# A nanobody against the leucine-responsive regulatory protein

The site on the bacterial leucine-responsive regulatory protein posed a mixed chemical problem. A helix carrying glutamates, a lysine and an exposed glycine lay beside a strand bearing threonines, an arginine and a phenylalanine. A binder had to cover both while compensating the polar groups it shielded from water.

Target sequence: MLDDIDIKLLKTLQQEGRTKRNQLAELVGLSVPSVSDRLKKLEENKIIEGYYAKVNRIAFGLDILAYIHVIMESSKHYKSLITRVDKKPEILECHSVLGKGSHLIKVLVKNTEALEKLLGEIQSWPGVISTRTTFVLSTIKETTAINI

Starting nanobody: EVQLVESGGGVVQPGGSLRLSCAASGFTFSDSSMYWYRQAAGIERELIASIFSSGGTYYVDSVKGRFTISRDNSENTMYLQMNSLRAEDTGLYYCARMEMEIVGGWTLTLRDVFYWGQGTLVTVSS

Folding the sequences together gives this model.
Amino acid sequence: MLDDIDIKLLKTLQQEGRTKRNQLAELVGLSVPSVSDRLKKLEENKIIEGYYAKVNRIAFGLDILAYIHVIMESSKHYKSLITRVDKKPEILECHSVLGKGSHLIKVLVKNTEALEKLLGEIQSWPGVISTRTTFVLSTIKETTAINI
Amino acid sequence: EVQLVESGGGVVQPGGSLRLSCAASGFTFSDSSMYWYRQAAGIERELIASIFSSGGTYYVDSVKGRFTISRDNSENTMYLQMNSLRAEDTGLYYCARMEMEIVGGWTLTLRDVFYWGQGTLVTVSS
Repeated sequence: MLDDIDIKLLKTLQQEGRTKRNQLAELVGLSVPSVSDRLKKLEENKIIEGYYAKVNRIAFGLDILAYIHVIMESSKHYKSLITRVDKKPEILECHSVLGKGSHLIKVLVKNTEALEKLLGEIQSWPGVISTRTTFVLSTIKETTAINI
Repeated sequence: EVQLVESGGGVVQPGGSLRLSCAASGFTFSDSSMYWYRQAAGIERELIASIFSSGGTYYVDSVKGRFTISRDNSENTMYLQMNSLRAEDTGLYYCARMEMEIVGGWTLTLRDVFYWGQGTLVTVSS
């Protein structure tokens, strides 16, 4: 079970992932080796799932952010959908949502040609009946930090 | 009414060539993005080539360099030139057009509607 020290470490790292071990140790009143042991356990137990840089998509000309609802005829093709989603780096998220066979994917592509290509590919996937595309005009808030 | 009619399929030996046509009507052809799909027996339909309204093209890796997609806006016809054909190219070839329809007054949500032809059969065998 996580204790108050673990929670404080997690809260800090969610905001500043590059916080140094000595700074974390000072923050929680422990030695550097003790903090290191705690972080190792959090990582081994998958409480910390990883460390990632957040990259500015605009700097790379990835101008089209959209959500696509993929309507499937049945759950028969669920494994195929997962495999194809995993192969597409343009697809940032895939969620099974309410409604039989419905999945919601978050996609990031360069331009409308790239979007049209992706839609054409998705339409060929086994069991796909139709798609609906919702364009993101602006992102007001986006965070990986959860309230713990 | 949107209609897409494929033609040009047939039997050809490995290494041979075929030119498929997709005659289109019922929409503004020059503004449309068009697609070629193929479906081999026991395999799901796959996208193999696209020609976008911008004029840009896409090819799946397995056909890149061998197939060429083109369009003739004066004849409302899309083509797929298939060279260096292989046994694995055997299948039913479909053309398709996508239209994005507005759904609802307040949402920036579009329904991605695909219109399909009936397909033309290509058989590559010795």

All structures and binding outcomes here were computed, and none was measured. Numbering runs sequentially along each chain, not by an antibody scheme, and residues are the nanobody's unless assigned to the target.

In the starting model, CDR1, CDR2 and the framework covered the target helix from Glu113 to Ser124. CDR3 also reached the helix, and paired its backbone with the target strand at Thr131, Thr133 and Phe135. Each candidate was built on the baseline, the best design so far, and compared with it.

## 1. Phenylalanine 52 to glutamate, threonine 109 to tyrosine

Predicted binding under these substitutions was impaired. Phe52 in CDR2 had rested against target Glu113, Glu116 and Lys117, while Thr109 in CDR3 had hydrogen-bonded to target Thr134. The candidate could not be placed reliably. An acid beside two glutamates may have been repelled, though either change could have been responsible.

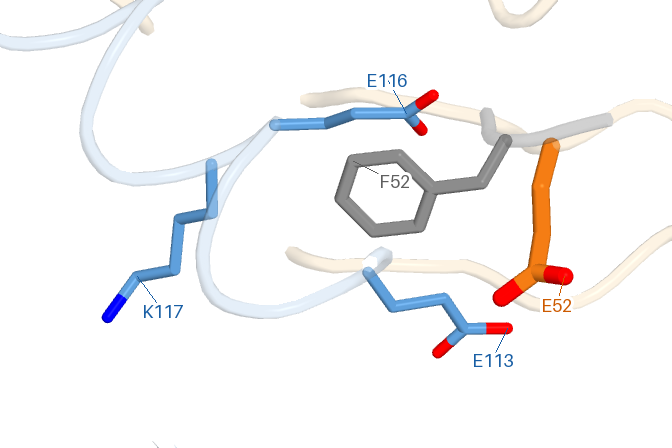
Phenylalanine 52 (old, gray) to glutamate (new, orange), overlaid on the earlier pose, with target Glu113, Glu116 and Lys117 in blue. These views use one predicted model apiece and draw its polar contacts as dashes; only those that persist from model to model count as bonds in the text.

## 2. Phenylalanine 52 to isoleucine, threonine 109 to serine

When this pair was introduced, modelled binding declined, and no dependable pose emerged. Serine kept a hydroxyl for target Thr134, so suspicion fell, without proof, on replacing a flat ring against the helix with a branched side chain.

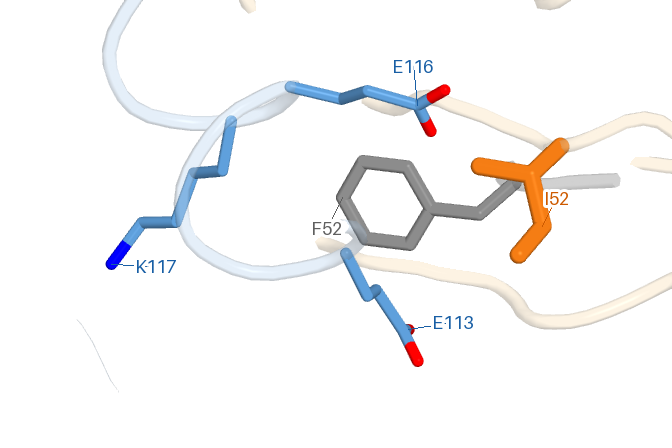
Phenylalanine 52 to isoleucine, beside target Glu113, Glu116 and Lys117.

## 3. Aspartate 112 to asparagine

The modelled complex bearing this substitution was likely no tighter or looser than the baseline's. In CDR3, Asn112 kept the packing against target Leu119 and the hydrogen bonds to target Thr131 and Thr133, suggesting that these needed no charge. Aspartate was retained.

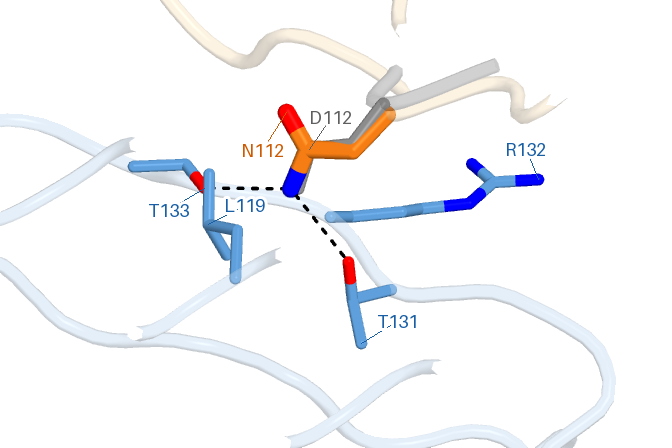
Aspartate 112 to asparagine, with target Leu119, Thr131, Arg132 and Thr133.

## 4. Phenylalanine 52 to glutamine, phenylalanine 114 to leucine

This candidate's predicted affinity seemed lower than the baseline's. Both substitutions removed rings from the helix face, where Phe114 of CDR3 had covered target Gly120 and Gln123. Lost packing was a plausible cause, but the new arrangement was too uncertain to interpret.

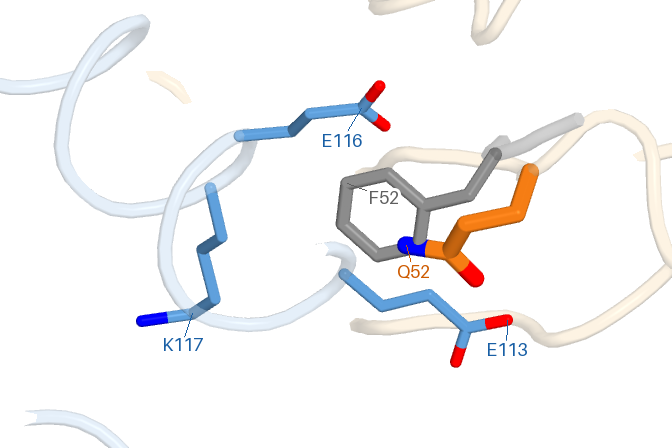
Phenylalanine 52 to glutamine, near target Glu113, Glu116 and Lys117.

## 5. Phenylalanine 52 to tyrosine, leucine 110 to tyrosine

Under these substitutions, computed binding was far better. Tyr52 stayed against target Glu113 and Glu116 but left Lys117. Tyr110 in CDR3 kept leucine's backbone bond to target Thr133 and its packing against target Phe135. Nearby, Asp112 gained a bond to the target Thr133 backbone, and Arg111 came close to target Arg132.

Ring-to-ring packing at 110 and a more polar ring among the glutamates could both have helped, but neither was tested alone. This candidate became the baseline.

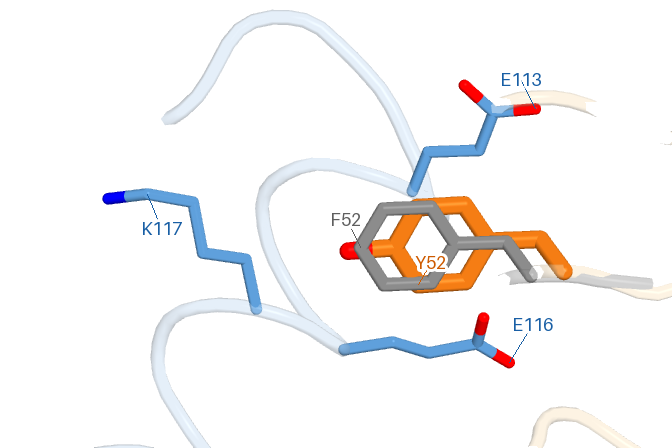
Phenylalanine 52 to tyrosine, with target Glu113, Glu116 and Lys117.

## 6. Arginine 111 to glutamate

Predicted binding under this substitution was improved. Arg111 in CDR3 had held a positive charge beside target Arg132, whereas Glu111 formed a salt bridge with it. Turning repulsion into attraction probably outweighed the loss of Asp112's recently gained bond. Glu111 was carried forward.

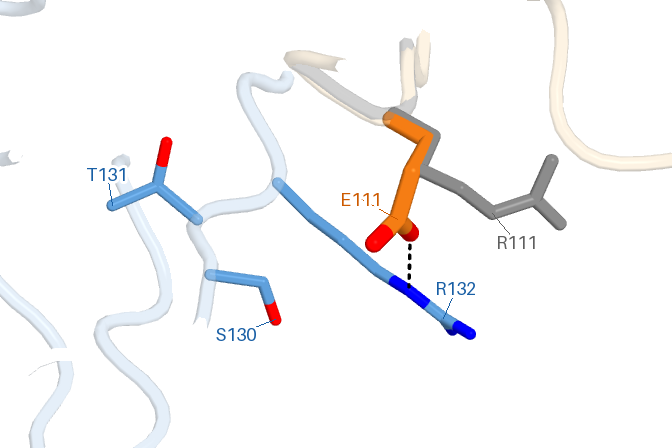
Arginine 111 to glutamate, beside target Ser130, Thr131 and Arg132.

## 7. Serine 54 to threonine, tyrosine 110 to serine

When these entered the baseline, expected binding declined sharply. Thr54 in CDR2 preserved the hydrogen bond to target Glu113. Ser110 kept its backbone pairing but no longer covered target Phe135, which made that lost packing the likelier cause.

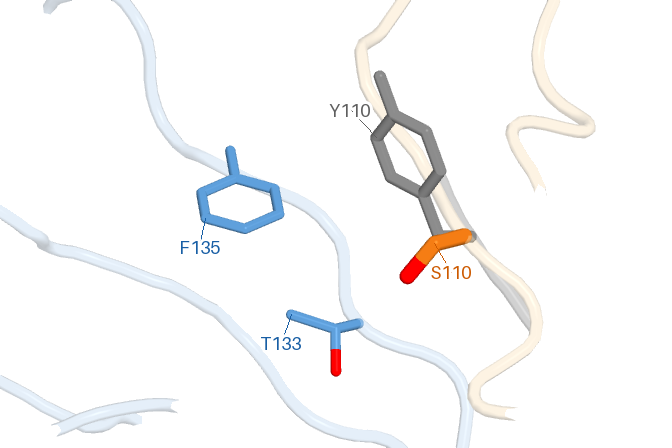
Tyrosine 110 to serine, with target Thr133 and Phe135.

## 8. Glycine 56 to lysine, tyrosine 58 to glutamine

The modelled complex bearing these CDR2 substitutions was likely looser than the baseline's. Lys56 formed a salt bridge with target Glu113, which glycine had only grazed, and Gln58 lay against target Lys117 as tyrosine had. These contacts did not explain the decline.

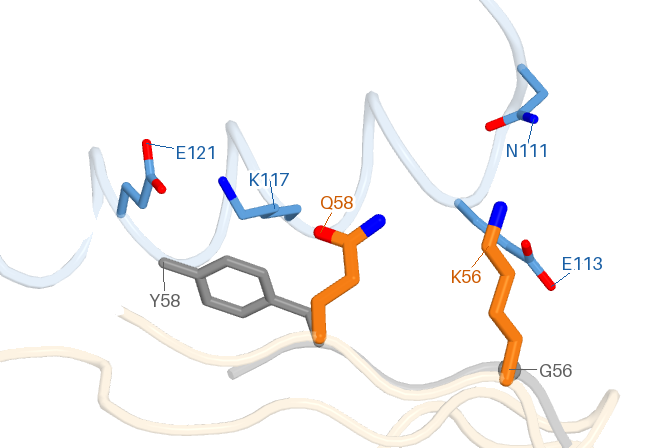
Glycine 56 to lysine and tyrosine 58 to glutamine, near target Glu113, Lys117 and Glu121.

## 9. Aspartate 112 to asparagine

On the newer baseline, this variant's predicted affinity again seemed unchanged. The hydrogen bonds to target Thr131 and Thr133 survived, although residue 112 lost contact with target Arg132, as did Trp116 with target Gln123. Aspartate stayed.

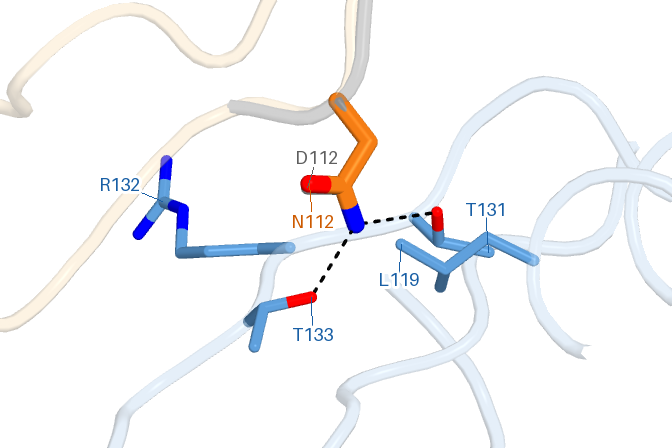
Aspartate 112 to asparagine, among target Leu119, Thr131, Arg132 and Thr133.

## 10. Phenylalanine 114 to histidine

Under this single substitution, computed binding was far worse, and no trustworthy pose resulted. Phe114 had lain over target Gly120 and Gln123. Glycine leaves a flat patch on a helix, which probably suited a nonpolar ring better than the smaller, polar imidazole.

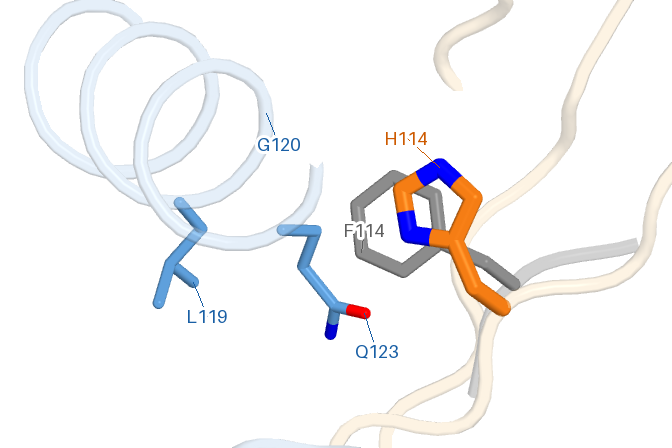
Phenylalanine 114 to histidine, with target Leu119, Gly120 and Gln123.

## 11. Tyrosine 35 to phenylalanine, aspartate 112 to tyrosine

Predicted binding under this pair was severely impaired. Without its hydroxyl, residue 35 in CDR1 lost the bond to the target Glu116 backbone and scarcely reached target Gly120. Tyr112 kept its backbone pairing but gave up the side-chain bonds to target Thr131 and Thr133, and Met100 came away from the strand. Either set of losses could have mattered.

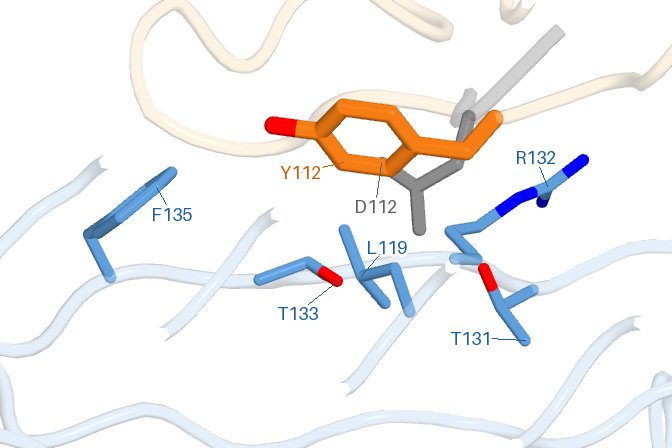
Aspartate 112 to tyrosine, near target Leu119, Thr131, Thr133 and Phe135.

## 12. Tyrosine 52 to histidine, valine 103 to tyrosine

When these were introduced, modelled binding fell steeply, leaving no reliable structure. Tyr52 had covered target Glu113 and Glu116, while Val103 in CDR3 had only brushed target Arg132. Histidine may have covered the helix poorly, but the added bulk at 103 could not be excluded.

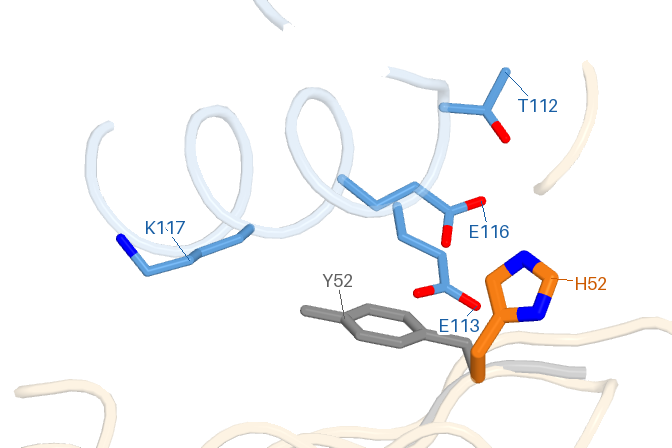
Tyrosine 52 to histidine, overlaid on the earlier pose beside target Glu113, Glu116 and Lys117.

## 13. Tyrosine 35 to histidine, glutamate 111 to leucine

The complex bearing these substitutions was predicted to be much looser. Leu111 touched target Arg132 but could not form the salt bridge. His35 bonded to target Glu116, yet tyrosine's backbone bond there and its packing on target Gly120 were gone. Ser33 and Tyr37 also lost hydrogen bonds, suggesting damage along both helix and strand.

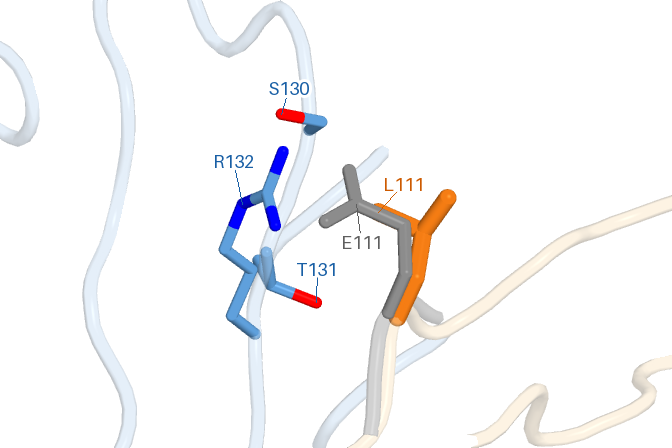
Glutamate 111 to leucine, with target Ser130, Thr131 and Arg132.

## 14. Leucine 108 to asparagine, tyrosine 110 to serine

This candidate's computed affinity appeared far lower, and its placement was unresolved. Leu108 and Tyr110 had paired with the strand while resting on target Leu137 and Phe135, respectively. Small polar side chains presumably left that pairing without hydrophobic support.

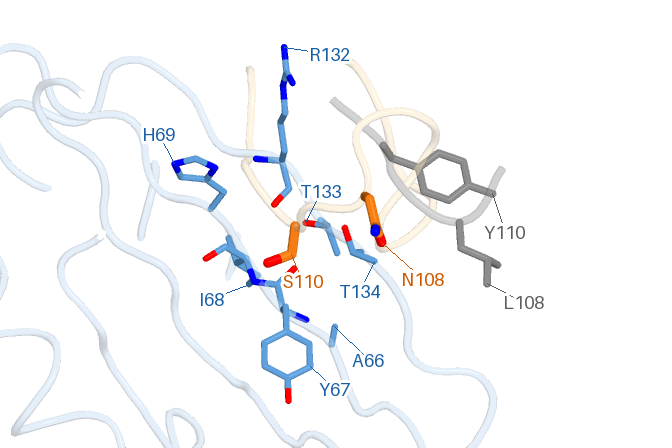
Leucine 108 to asparagine and tyrosine 110 to serine, overlaid on the earlier pose near target Tyr67, His69, Thr133 and Thr134.

## 15. Glutamate 101 to arginine, glutamate 111 to aspartate

Under these CDR3 substitutions, predicted binding was better. Asp111 kept the salt bridge to target Arg132 on a shorter side chain, and residue 101 made no lasting target contact before or after. The contacts did not reveal which change helped. Both joined the baseline.

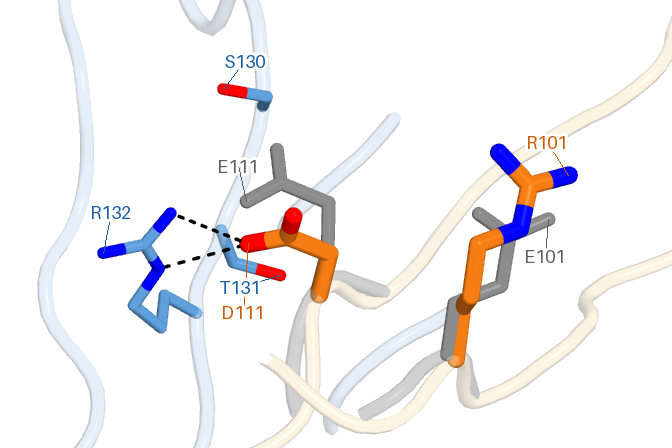
Glutamate 101 to arginine and glutamate 111 to aspartate, with target Ser130, Thr131 and Arg132.

## 16. Serine 54 to arginine, phenylalanine 114 to histidine

Expected binding under this pair was greatly impaired, with no credible pose. Ser54 had hydrogen-bonded to target Glu113, and any attraction of arginine to that acid brought no rescue. Histidine over target Gly120 had already been damaging alone and could have accounted for the result.

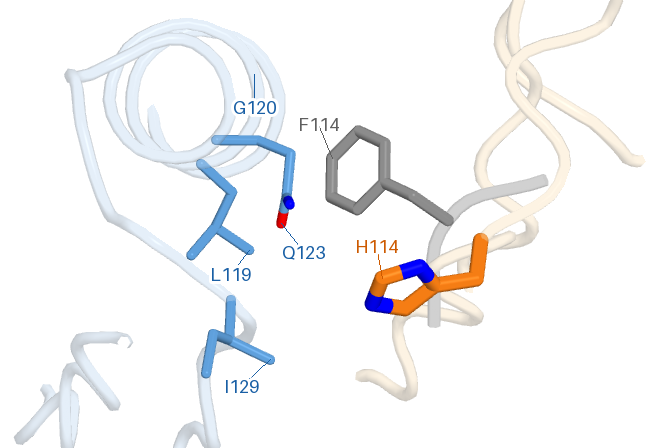
Phenylalanine 114 to histidine, overlaid on the earlier pose with target Leu119, Gly120 and Gln123.

## 17. Tyrosine 52 to arginine, aspartate 112 to alanine

When these were introduced, predicted binding declined heavily. Arg52 touched target Glu113 without forming a salt bridge and lost target Glu116, while Ser54 lost its hydrogen bond. Ala112 retained only the backbone bond to target Thr131. Both substitutions plausibly contributed.

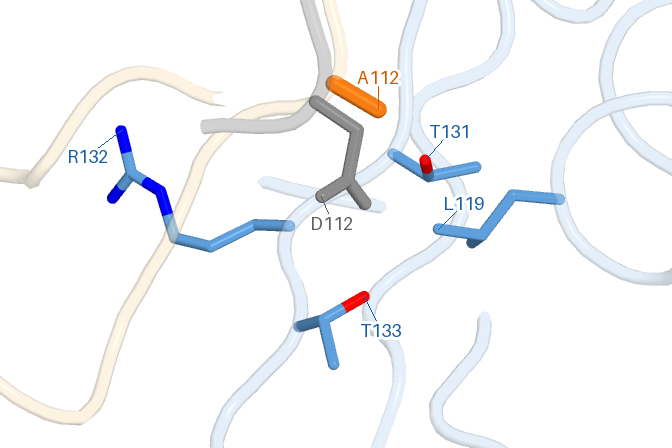
Aspartate 112 to alanine, beside target Leu119, Thr131, Arg132 and Thr133.

## The resulting design and what the target wants

Candidate 15 was the best overall, carrying Tyr52, Arg101, Tyr110 and Asp111. It was predicted to bind far better than the start, with moderate confidence in its modelled interface.

Final sequence: EVQLVESGGGVVQPGGSLRLSCAASGFTFSDSSMYWYRQAAGIERELIASIYSSGGTYYVDSVKGRFTISRDNSENTMYLQMNSLRAEDTGLYYCARMEMRIVGGWTLTYDDVFYWGQGTLVTVSS

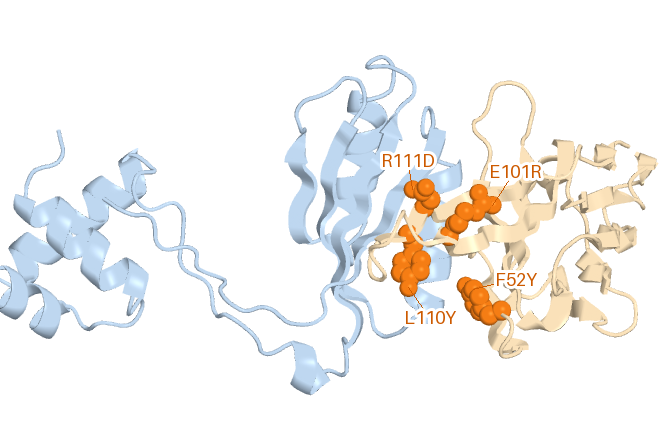
The final complex, with the target pale blue, the nanobody pale orange and side chains differing from the start as orange spheres.

Along the strand, the predictions favored backbone pairing through nanobody positions 108, 110 and 112, supported by matching side chains. These were tyrosine at 110 against target Phe135, an acid at 111 facing target Arg132, and aspartate or asparagine at 112 for target Thr131 and Thr133.

On the helix, they favored Phe114 over target Gly120, Tyr35 bonded to the target Glu116 backbone, and a six-membered aromatic ring at 52 against target Glu113 and Glu116. Framework Tyr37 and Leu47 also covered the helix but were never varied.

The clearest things to avoid were histidine at 114 and arginine at 111. Paired substitutions argued less directly against serine at 110, alanine or tyrosine at 112, replacing Tyr35, and trading CDR2's aromatic packing for charge.